Target, a post-transcriptional regulator from Bacillales: MSEKELMRCIEDLCNIKAEEFRMYGYENVTGEQIWACVSENYRRGWPRLNRLVNDIMSLKANRFMNWLMLSVYKD

Starting antibody Fv (chains H: and L:, each numbered sequentially; target residues carry no prefix): VH: EVQLVESGGGLVQPGGSLRLSCAASEFGVGFFGMSWVRQAPGKGLEWVSVIRPFGKTYYADSVKGRFTISRDSSKNTLYLQMNSLRAEDTAVYYCARTGYHSGSDYWGQGTLVTVSS VL: DIQMTQPPSPLFASVGDRVTITCRASQSISSLLAWYQQKPGKAPKLLIYKASNLESGVPSRFSGSGSETEFTLTISSLQPDDFATYYCQQDYSSSSTFGQGTKVEIK

The two are predicted to dock like this:
């Protein structure tokens, strides 16, 4: 799988996850925000593909919303 | 260790074009935000452009329409295509890895672009 | 564009001084401000992100505070290695901007 194909898959997964969270009532969630949350732990180490996919798909709404509050709306 | 190495700087006449390269190691340029930041001699830092992980790009007003940020994942390289160069574009150009509202944590050493007639 | 304003340079200080550098934004940027240190001939180095978070490997004498429009970088006890230029940067907007820099020089 090329890196370009991988990034397209990652974007699709993140957009699906964002739609899942929007369906739960968490408005204005974007795929880019999902990726920013998940990839924060990758800044100093890159995961294997299976961990990367699992990290996106297993992300819980409360963990994501806590991250978003601290990252964007922190007072 | 994460490294960023800029290249492609040089002397160019006004109205000319130049392409800068930034080779990355230890991470994929397609997975993170990547920015260009420039510094004219004796002056402060000026943000130039960013490409986000999913491909959205943004530019400073001073370069919009003349500069294009891009990347090639197969070469793990970020690019800045600079067209219609002006004397005020003379600067050291840095590439940097840029987080989601978390600043730029790794920087290259810069490449000098001189635009003079 | 969001304007970032820093105090005029230079700021004169002595080793051991508590140094405070301010940065003011032309509109609220929440806490989405970074601080950088730069020495002549070198690339900038990230010190603080999101106003108050210390980047890994940065000495604990550096701290950041503030939110909305007013931000402060503090060096609790200036060391010889800290004579440098300091920049703030907002990354609240998609089009980021830097302050003009504050140079800390030996008194």
């Amino acid at each position: 799988m090329s890196e370009k194909e991988l990034m397209r898959c990652i974007e699709d997964l993140c957009n699906i996850k964002a739609e899942e969270f929007r369906m739960y009532g968490y408005e204005n969630v974007t795929g880019e925000q999902i990726w920013a949350c998940v990839s924060e732990n990758y800044r100093r180490g890159w995961p294997r593909l299976n961990r990367l996919v699992n990290d996106i798909m297993s992300l819980k709404a409360n963990r994501f919303m806590n991250w978003l509050m601290l990252s964007v709306y922190k007072d | 260790e994460v490294q960023l190495v800029e290249s492609g700087g040089g002397l160019v006449q006004p109205g000319g074009s130049l392409r800068l390269s930034c080779a990355a190691s230890e991470f994929g340029v397609g997975f993170f935000g990547m920015s260009w930041v420039r510094q004219a001699p004796g002056k402060g830092l000026e943000w130039v452009s960013v490409i986000r992980p999913f491909g959205k790009t943004y530019y400073a007003d001073s370069v919009k329409g003349r500069f294009t940020i891009s990347r090639d994942s197969s070469k793990n390289t970020l690019y800045l295509q600079m067209n219609s160069l002006r004397a005020e574009d003379t600067a050291v150009y840095y590439c940097a890895r840029t987080g989601y509202h978390s600043g730029s944590d790794y920087w290259g050493q810069g490449t000098l672009v001189t635009v003079s007639s | 564009d969001i304007q970032m304003t820093q105090p005029p340079s230079p700021l004169f200080a002595s080793v051991g001084d508590r140094v405070t550098i301010t940065c003011r934004a032309s509109q609220s940027i929440s806490s989405l401000l970074a601080w950088y240190q730069q020495k002549p001939g070198k690339a900038p180095k990230l010190l603080i992100y999101k106003a108050s978070n210390l980047e890994s490997g940065v000495p604990s004498r550096f701290s950041g505070s503030g939110s909305e429009t007013e931000f402060t970088l503090t060096i609790s006890s200036l060391q010889p290695d800290d004579f440098a230029t300091y920049y703030c940067q907002q990354d609240y907007s998609s089009s980021s901007t830097f302050g003009q820099g504050t140079k800390v020089e030996i008194k």

All structures here are predicted, and every effect comes from a computed rating of the interface, not from a measurement.

Q: What does H:F31M + H:P53I + H:R97D do to the starting design?

A: The modelled interface deteriorates sharply. In the start, H:F31 of CDR-H1 nestles among E3, L6, M7, I10, W35 and W46, a largely hydrophobic patch well suited to a ring. H:P53 in CDR-H2 leans on W35, and H:R97 in CDR-H3 hydrogen-bonds to the R43 backbone. The candidate cannot be placed reliably, so we cannot tell which loss matters most. The start remains the current lead.

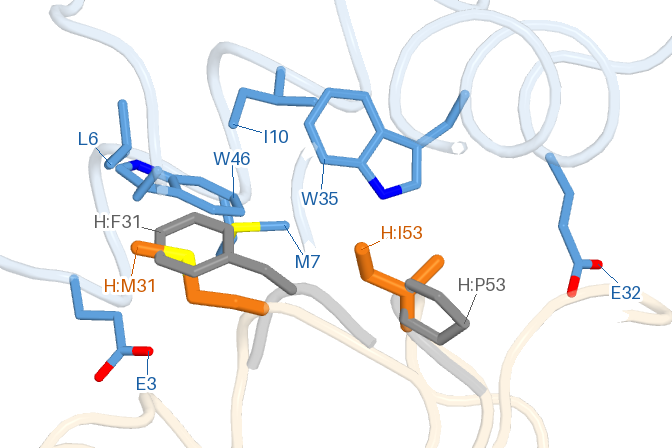
H:F31M and H:P53I near M7, I10, W35 and W46, with old side chains gray, new ones orange and target residues blue. Here and below, any dashes link polar atoms that lie close in one sampled model; the text goes by what most predictions agree on, which may be fewer bonds.

Q: How does H:Y58W + H:Y100G compare?

A: It is superior by the score and becomes the current lead. H:Y58 in CDR-H2 had no lasting contact, whereas the larger tryptophan reaches D75 at the target's end. Glycine in CDR-H3 gives up the tyrosine's contacts with A36 and W67 and only grazes Y73. H:S102 now meets R43, while H:F31 loses its packing against W35 and H:R52 its salt bridge to E32. The new contacts may outweigh these losses, but neither mutation can be credited alone.

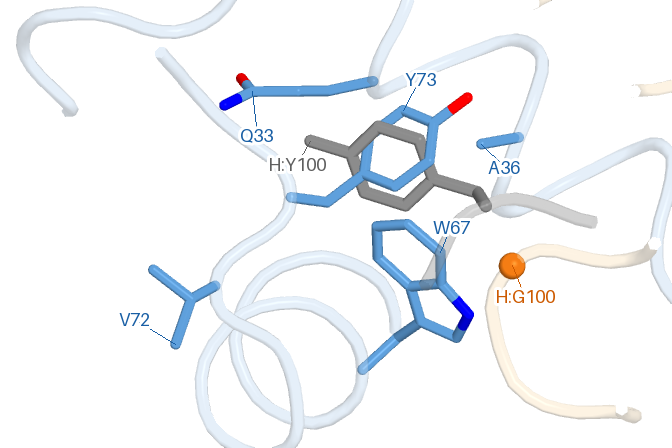
H:Y100G beside A36, W67 and Y73.

Q: What happens with H:P53V + H:F54K + H:S102N?

A: This candidate is expected to be a much weaker binder, and it finds no dependable pose. In the current lead, H:F54 of CDR-H2 lies against M7, E11, G31, E32 and W35. The two glutamates might seem to invite a lysine, but a flexible, charged chain probably cannot replace a flat ring there. The residues touching W35 (H:P53) and R43 (H:S102) change too, so the blame is unresolved.

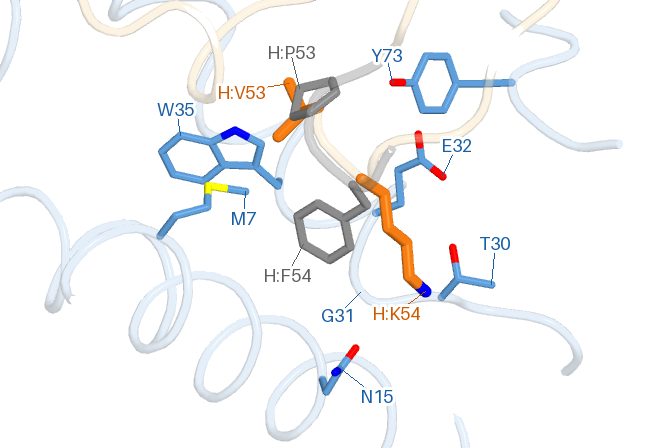
H:F54K and H:P53V, laid onto the earlier design's pose, near M7, G31, E32 and W35.

Q: Where does H:F31I + H:W58G + H:D105N take us?

A: By the score, it is far inferior. Isoleucine keeps the backbone hydrogen bond to W35 and still meets M7 and W46, but no longer covers E3, L6 or I10. Glycine lets go of D75, and neutral asparagine cannot form the salt bridge that H:D105 in CDR-H3 made with R43. New contacts from H:S102 and L:Y49 to R43, and from L:S56 to R44, apparently do not make up for this.

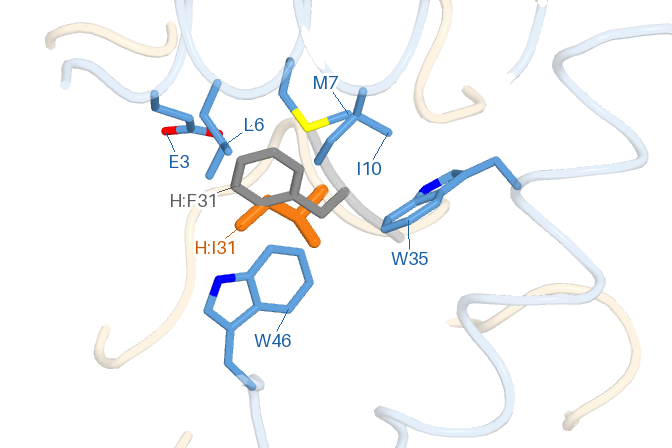
H:F31I among E3, L6, M7, I10, W35 and W46.

Q: What about H:G30Y + H:F54H?

A: The modelled interface deteriorates badly, leaving no trustworthy arrangement to inspect. H:G30 in CDR-H1 only brushed M7, and a tyrosine may lack room there or disturb a loop shaped around glycine. Histidine keeps a ring at H:54, but a smaller, more polar one that may suit M7 and W35 less well.

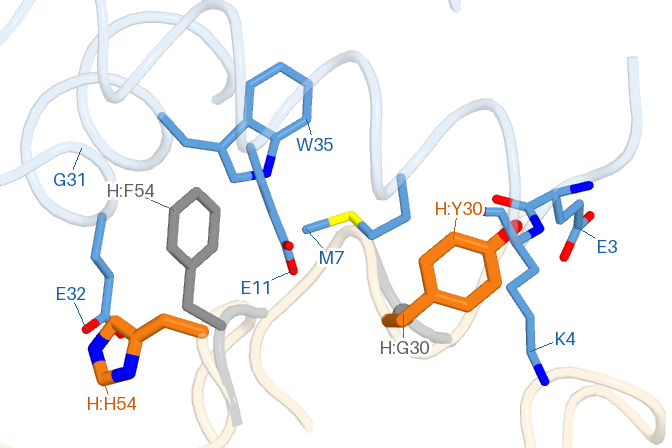
H:F54H and H:G30Y, laid onto the earlier design's pose, near E3, M7, E32 and W35.

Q: How does H:G28V + H:F32Y fare in CDR-H1?

A: A far weaker binder is expected. H:G28 made only glancing contact with E3, while H:F32 sat against Y42, R43 and W46. Valine restricts the backbone, and tyrosine brings a hydroxyl that needs space and a partner. Either could unsettle the loop, but the predicted placement is too uncertain to show which.

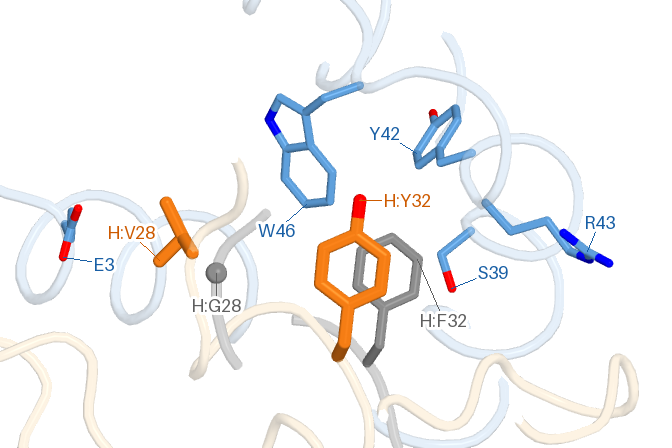
H:F32Y and H:G28V near E3, Y42, R43 and W46.

Q: What follows from H:G100Y + L:S30N + L:S96R?

A: The modelled interface improves, and this candidate takes over as the current lead, with H:W58 retained. The restored tyrosine spans E32, A36, W67 and Y73, where glycine offered almost nothing. In CDR-L1, L:S30 skimmed L70, and asparagine now rests against V72. Position L:96 in CDR-L3 has no persistent contact before or after. Better filling of the space by W67 and Y73 is a plausible reason for the gain, though the mutations are not separated.

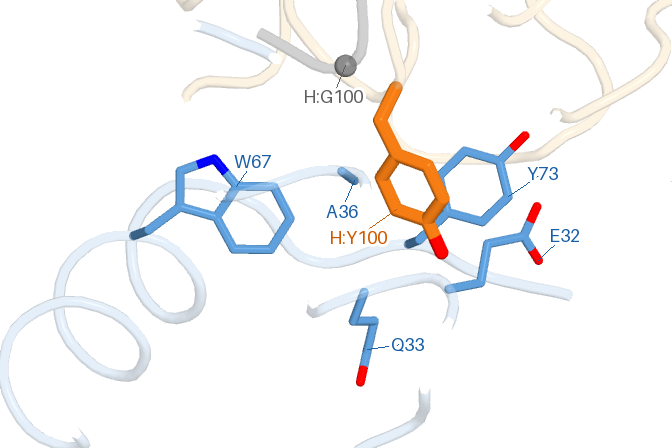
H:G100Y among E32, A36, W67 and Y73.

Q: What is the effect of H:Y100F + H:S102R in CDR-H3?

A: The result is greatly inferior by the score. Phenylalanine holds A36, W67 and Y73, dropping only E32. H:S102 lay lightly against E40 and R43, and arginine now presses a positive charge close to R43. A salt bridge from L:E55 to R43 disappears, although H:H101 gains a hydrogen bond to the V72 backbone. Repulsion is a reasonable suspect, but the missing hydroxyl could also contribute.

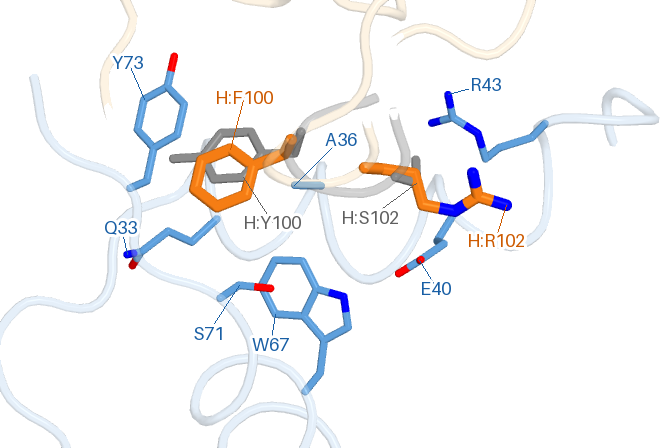
H:Y100F and H:S102R near A36, E40, R43, W67 and Y73.

Q: What do we get from H:F32V + H:P53Y + H:F54L?

A: We get a candidate expected to bind much more weakly, with no credible docking. Valine removes the ring facing Y42, R43 and W46, and leucine removes the one facing M7 and W35. Tyrosine puts bulk where a compact, rigid proline met W35. All three new residues offer hydrophobic surface, which hints that shape matters as well.

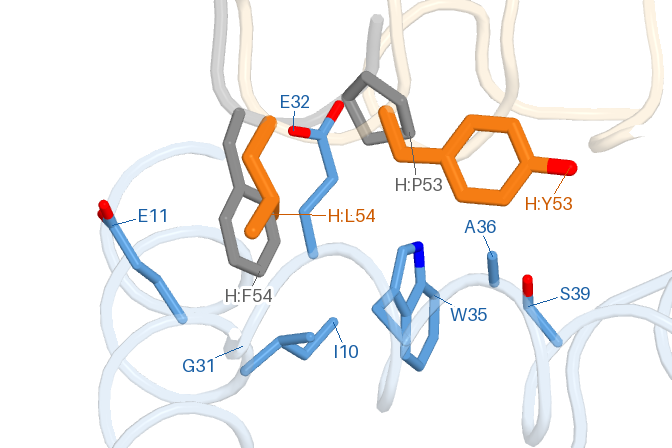
H:F54L and H:P53Y near I10, E11, G31, E32 and W35.

Q: How does H:F32Y + L:L32R turn out?

A: The modelled interface deteriorates steeply. H:Y32 keeps W46 but loses Y42 and R43. In CDR-L1, leucine covered L70, S71 and V72, a mostly nonpolar stretch, whereas arginine reaches only S71. H:Y100 also slips off E32, and L:Y49 picks up R43. Both candidates carrying H:F32Y do poorly, which casts suspicion on the hydroxyl, although it never appears alone.

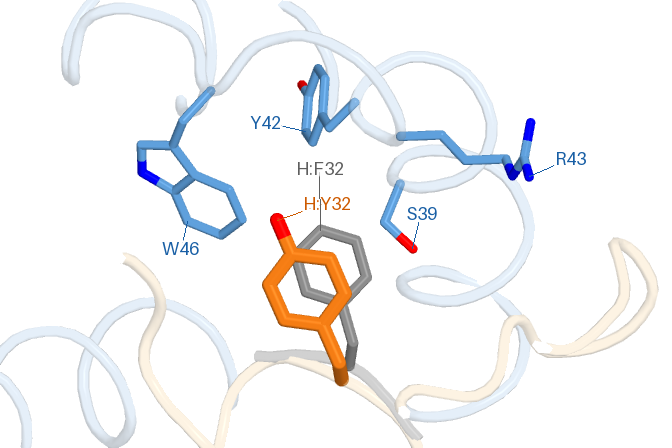
H:F32Y beside Y42, R43 and W46.

Q: And H:R52K + L:Y92E?

A: By the score, this pair is inferior by a wide margin. H:R52 in CDR-H2 lay against E32 and Y73. Lysine keeps the charge but lacks the broad guanidinium group, and it scarcely reaches E32. L:Y92 in CDR-L3 met V72 and K74, while glutamate holds neither, despite K74's opposite charge. L:L32 loses S71, though H:F31 regains W35. Lost contact surface seems the likeliest explanation.

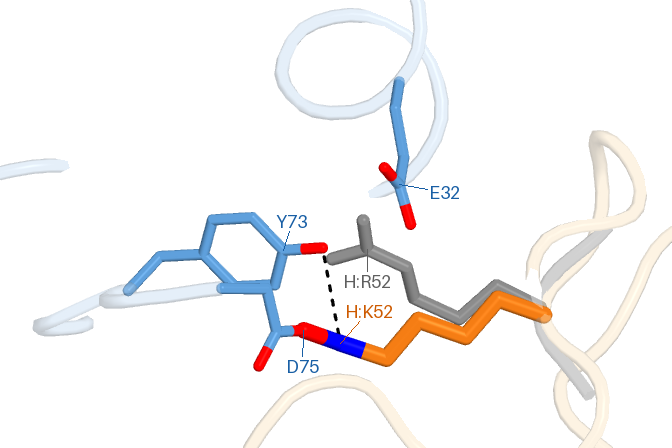
H:R52K near E32, Y73 and D75.

Q: What does H:Y100I + L:R96I bring?

A: It is expected to be a considerably weaker binder. Isoleucine at H:100 retains only A36, giving up E32 and the aromatic neighbours W67 and Y73. Yet an earlier lead managed with glycine here, so lost packing may not be the whole story. Neither residue at L:96 touches the target consistently, and the contacts leave that mutation's role unexplained.

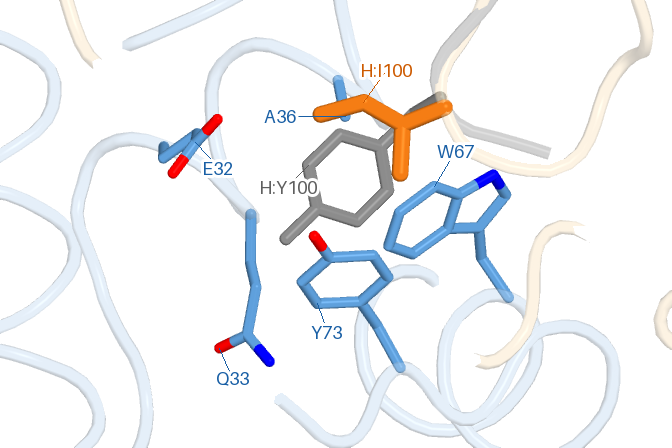
H:Y100I near E32, A36, W67 and Y73.

Q: What comes of H:F54Y + L:S94N?

A: The modelled interface deteriorates severely, and no reliable pose emerges. L:S94 in CDR-L3 had only faint contact with Y73, K74 and D75. Tyrosine adds just a hydroxyl to H:F54, but the site bounded by M7, E11, G31, E32 and W35 may have no room for it. The asparagine cannot be ruled out as a cause.

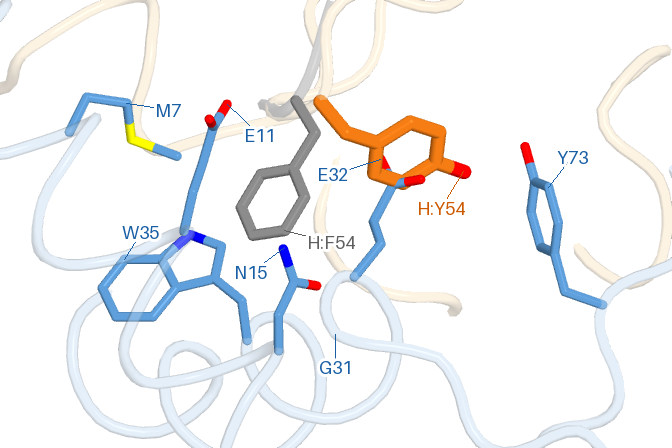
H:F54Y, laid onto the earlier design's pose, near M7, E11, G31, E32 and W35.

Q: How does H:F54I + L:S56L + L:Y92I perform?

A: It is far inferior by the score, and its position on the target is uncertain. Branched isoleucines replace two rings, one that met M7 and W35 and one that met V72 and K74. L:S56 in CDR-L2 was only just in reach of R44, so it had little contact to lose. The two missing rings are the more natural suspects.

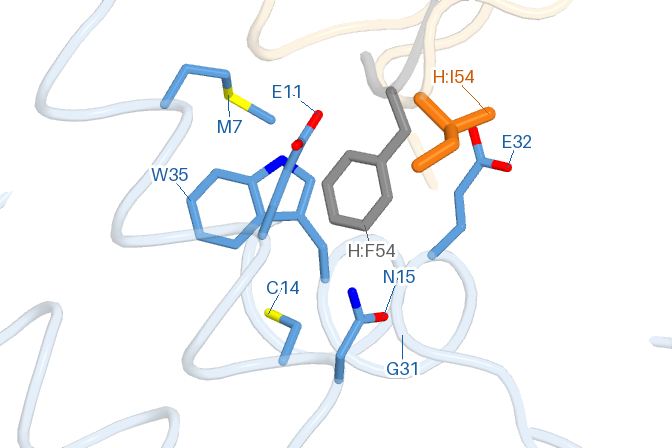
H:F54I, laid onto the earlier design's pose, near M7, C14, G31, E32 and W35.

Q: What does L:D91M + L:Y92W do in CDR-L3?

A: The candidate is expected to be a stronger binder and becomes the current lead. L:D91 hardly met Y73, and methionine makes no sustained contact. Tryptophan trades the tyrosine's V72 and K74 for L70 and S71. Meanwhile H:H101 gains a hydrogen bond to W67 and settles against W67 and L70, while H:Y100 releases E32. The gain may come from a closer fit around L70, with methionine perhaps acting indirectly, but the credit belongs to the pair.

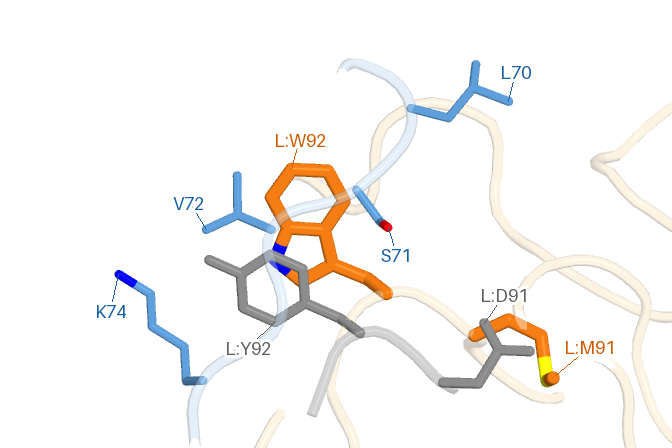
L:Y92W and L:D91M near L70, S71, V72 and K74.

Q: What happens with H:F54M + H:R97K + L:S56Y?

A: The modelled interface deteriorates, so the current lead stays. Methionine preserves the ring's contacts with M7, E11, C14, G31, E32 and W35 and adds a backbone hydrogen bond to E32. Tyrosine turns a slight contact with R44 into a fuller one. Lysine, however, loses H:R97's hydrogen bond to the R43 backbone and nearly all contact with that residue. H:F32 also leaves R43, H:R52 leaves Y73, and L:N30 loses a hydrogen bond to the M69 backbone. These losses may matter more than the methionine.

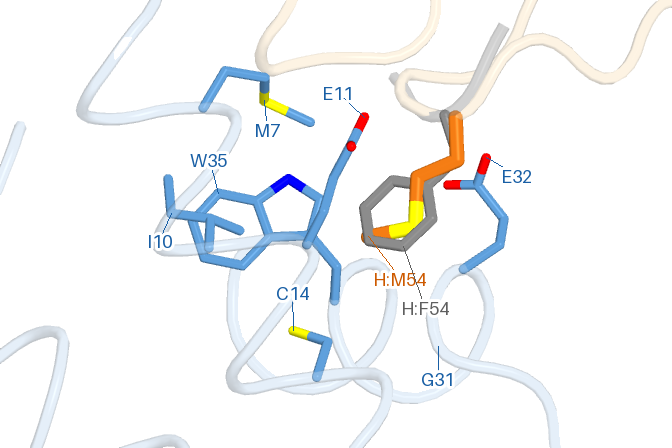
H:F54M among M7, E11, C14, G31, E32 and W35.

The best design overall carries H:Y58W + L:S30N + L:D91M + L:Y92W + L:S96R, with H:Y100 restored. It is far superior to the start by the score, and its interface is predicted with confidence.

Final sequence: VH: EVQLVESGGGLVQPGGSLRLSCAASEFGVGFFGMSWVRQAPGKGLEWVSVIRPFGKTWYADSVKGRFTISRDSSKNTLYLQMNSLRAEDTAVYYCARTGYHSGSDYWGQGTLVTVSS VL: DIQMTQPPSPLFASVGDRVTITCRASQSINSLLAWYQQKPGKAPKLLIYKASNLESGVPSRFSGSGSETEFTLTISSLQPDDFATYYCQQMWSSSRTFGQGTKVEIK

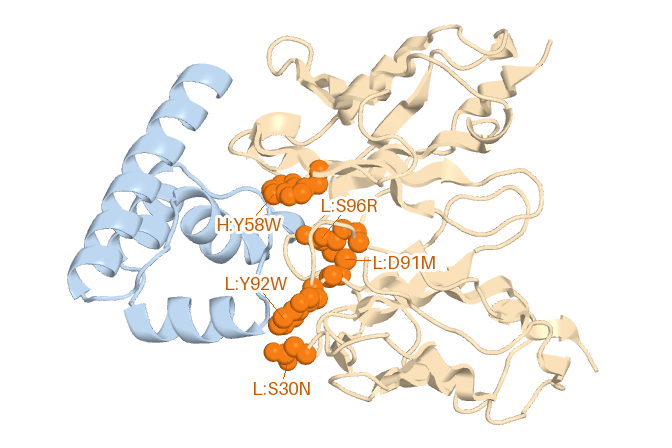
The whole final complex, with the target pale blue, the binder pale orange and side chains that differ from the start as orange spheres.

For this target, the predictions favor keeping three heavy-chain phenylalanines: H:F31 against L6, M7, I10, W35 and W46, H:F32 against Y42, R43 and W46, and H:F54 against M7, C14 and W35, with compact H:P53 beside it. Every candidate altering them falls behind, though always with other mutations present. Only methionine among the H:54 replacements keeps a reliable pose.

Charged sites favor matching partners: H:D105 for R43, L:E55 for R43 and R44, and L:K50 for E40. Arginine appears preferable to lysine at H:97, where it bonds to the R43 backbone, and at H:52, where it spans E32 and Y73.

The modelled gains gather along the target's end, from W67 to D75. This stretch favors rings at H:58, H:100, H:101 and L:92 and leucine at L:32. Polar groups complete the final fit, with L:N30 bonding to the M69 and L70 backbones, L:S94 to the K74 backbone and L:R96 to Y73. The predictions argue against adding positive charge beside R43, placing charges at L:32 or L:92, enlarging the CDR-H1 glycines, or assuming that tyrosine can stand in for a closely fitted phenylalanine.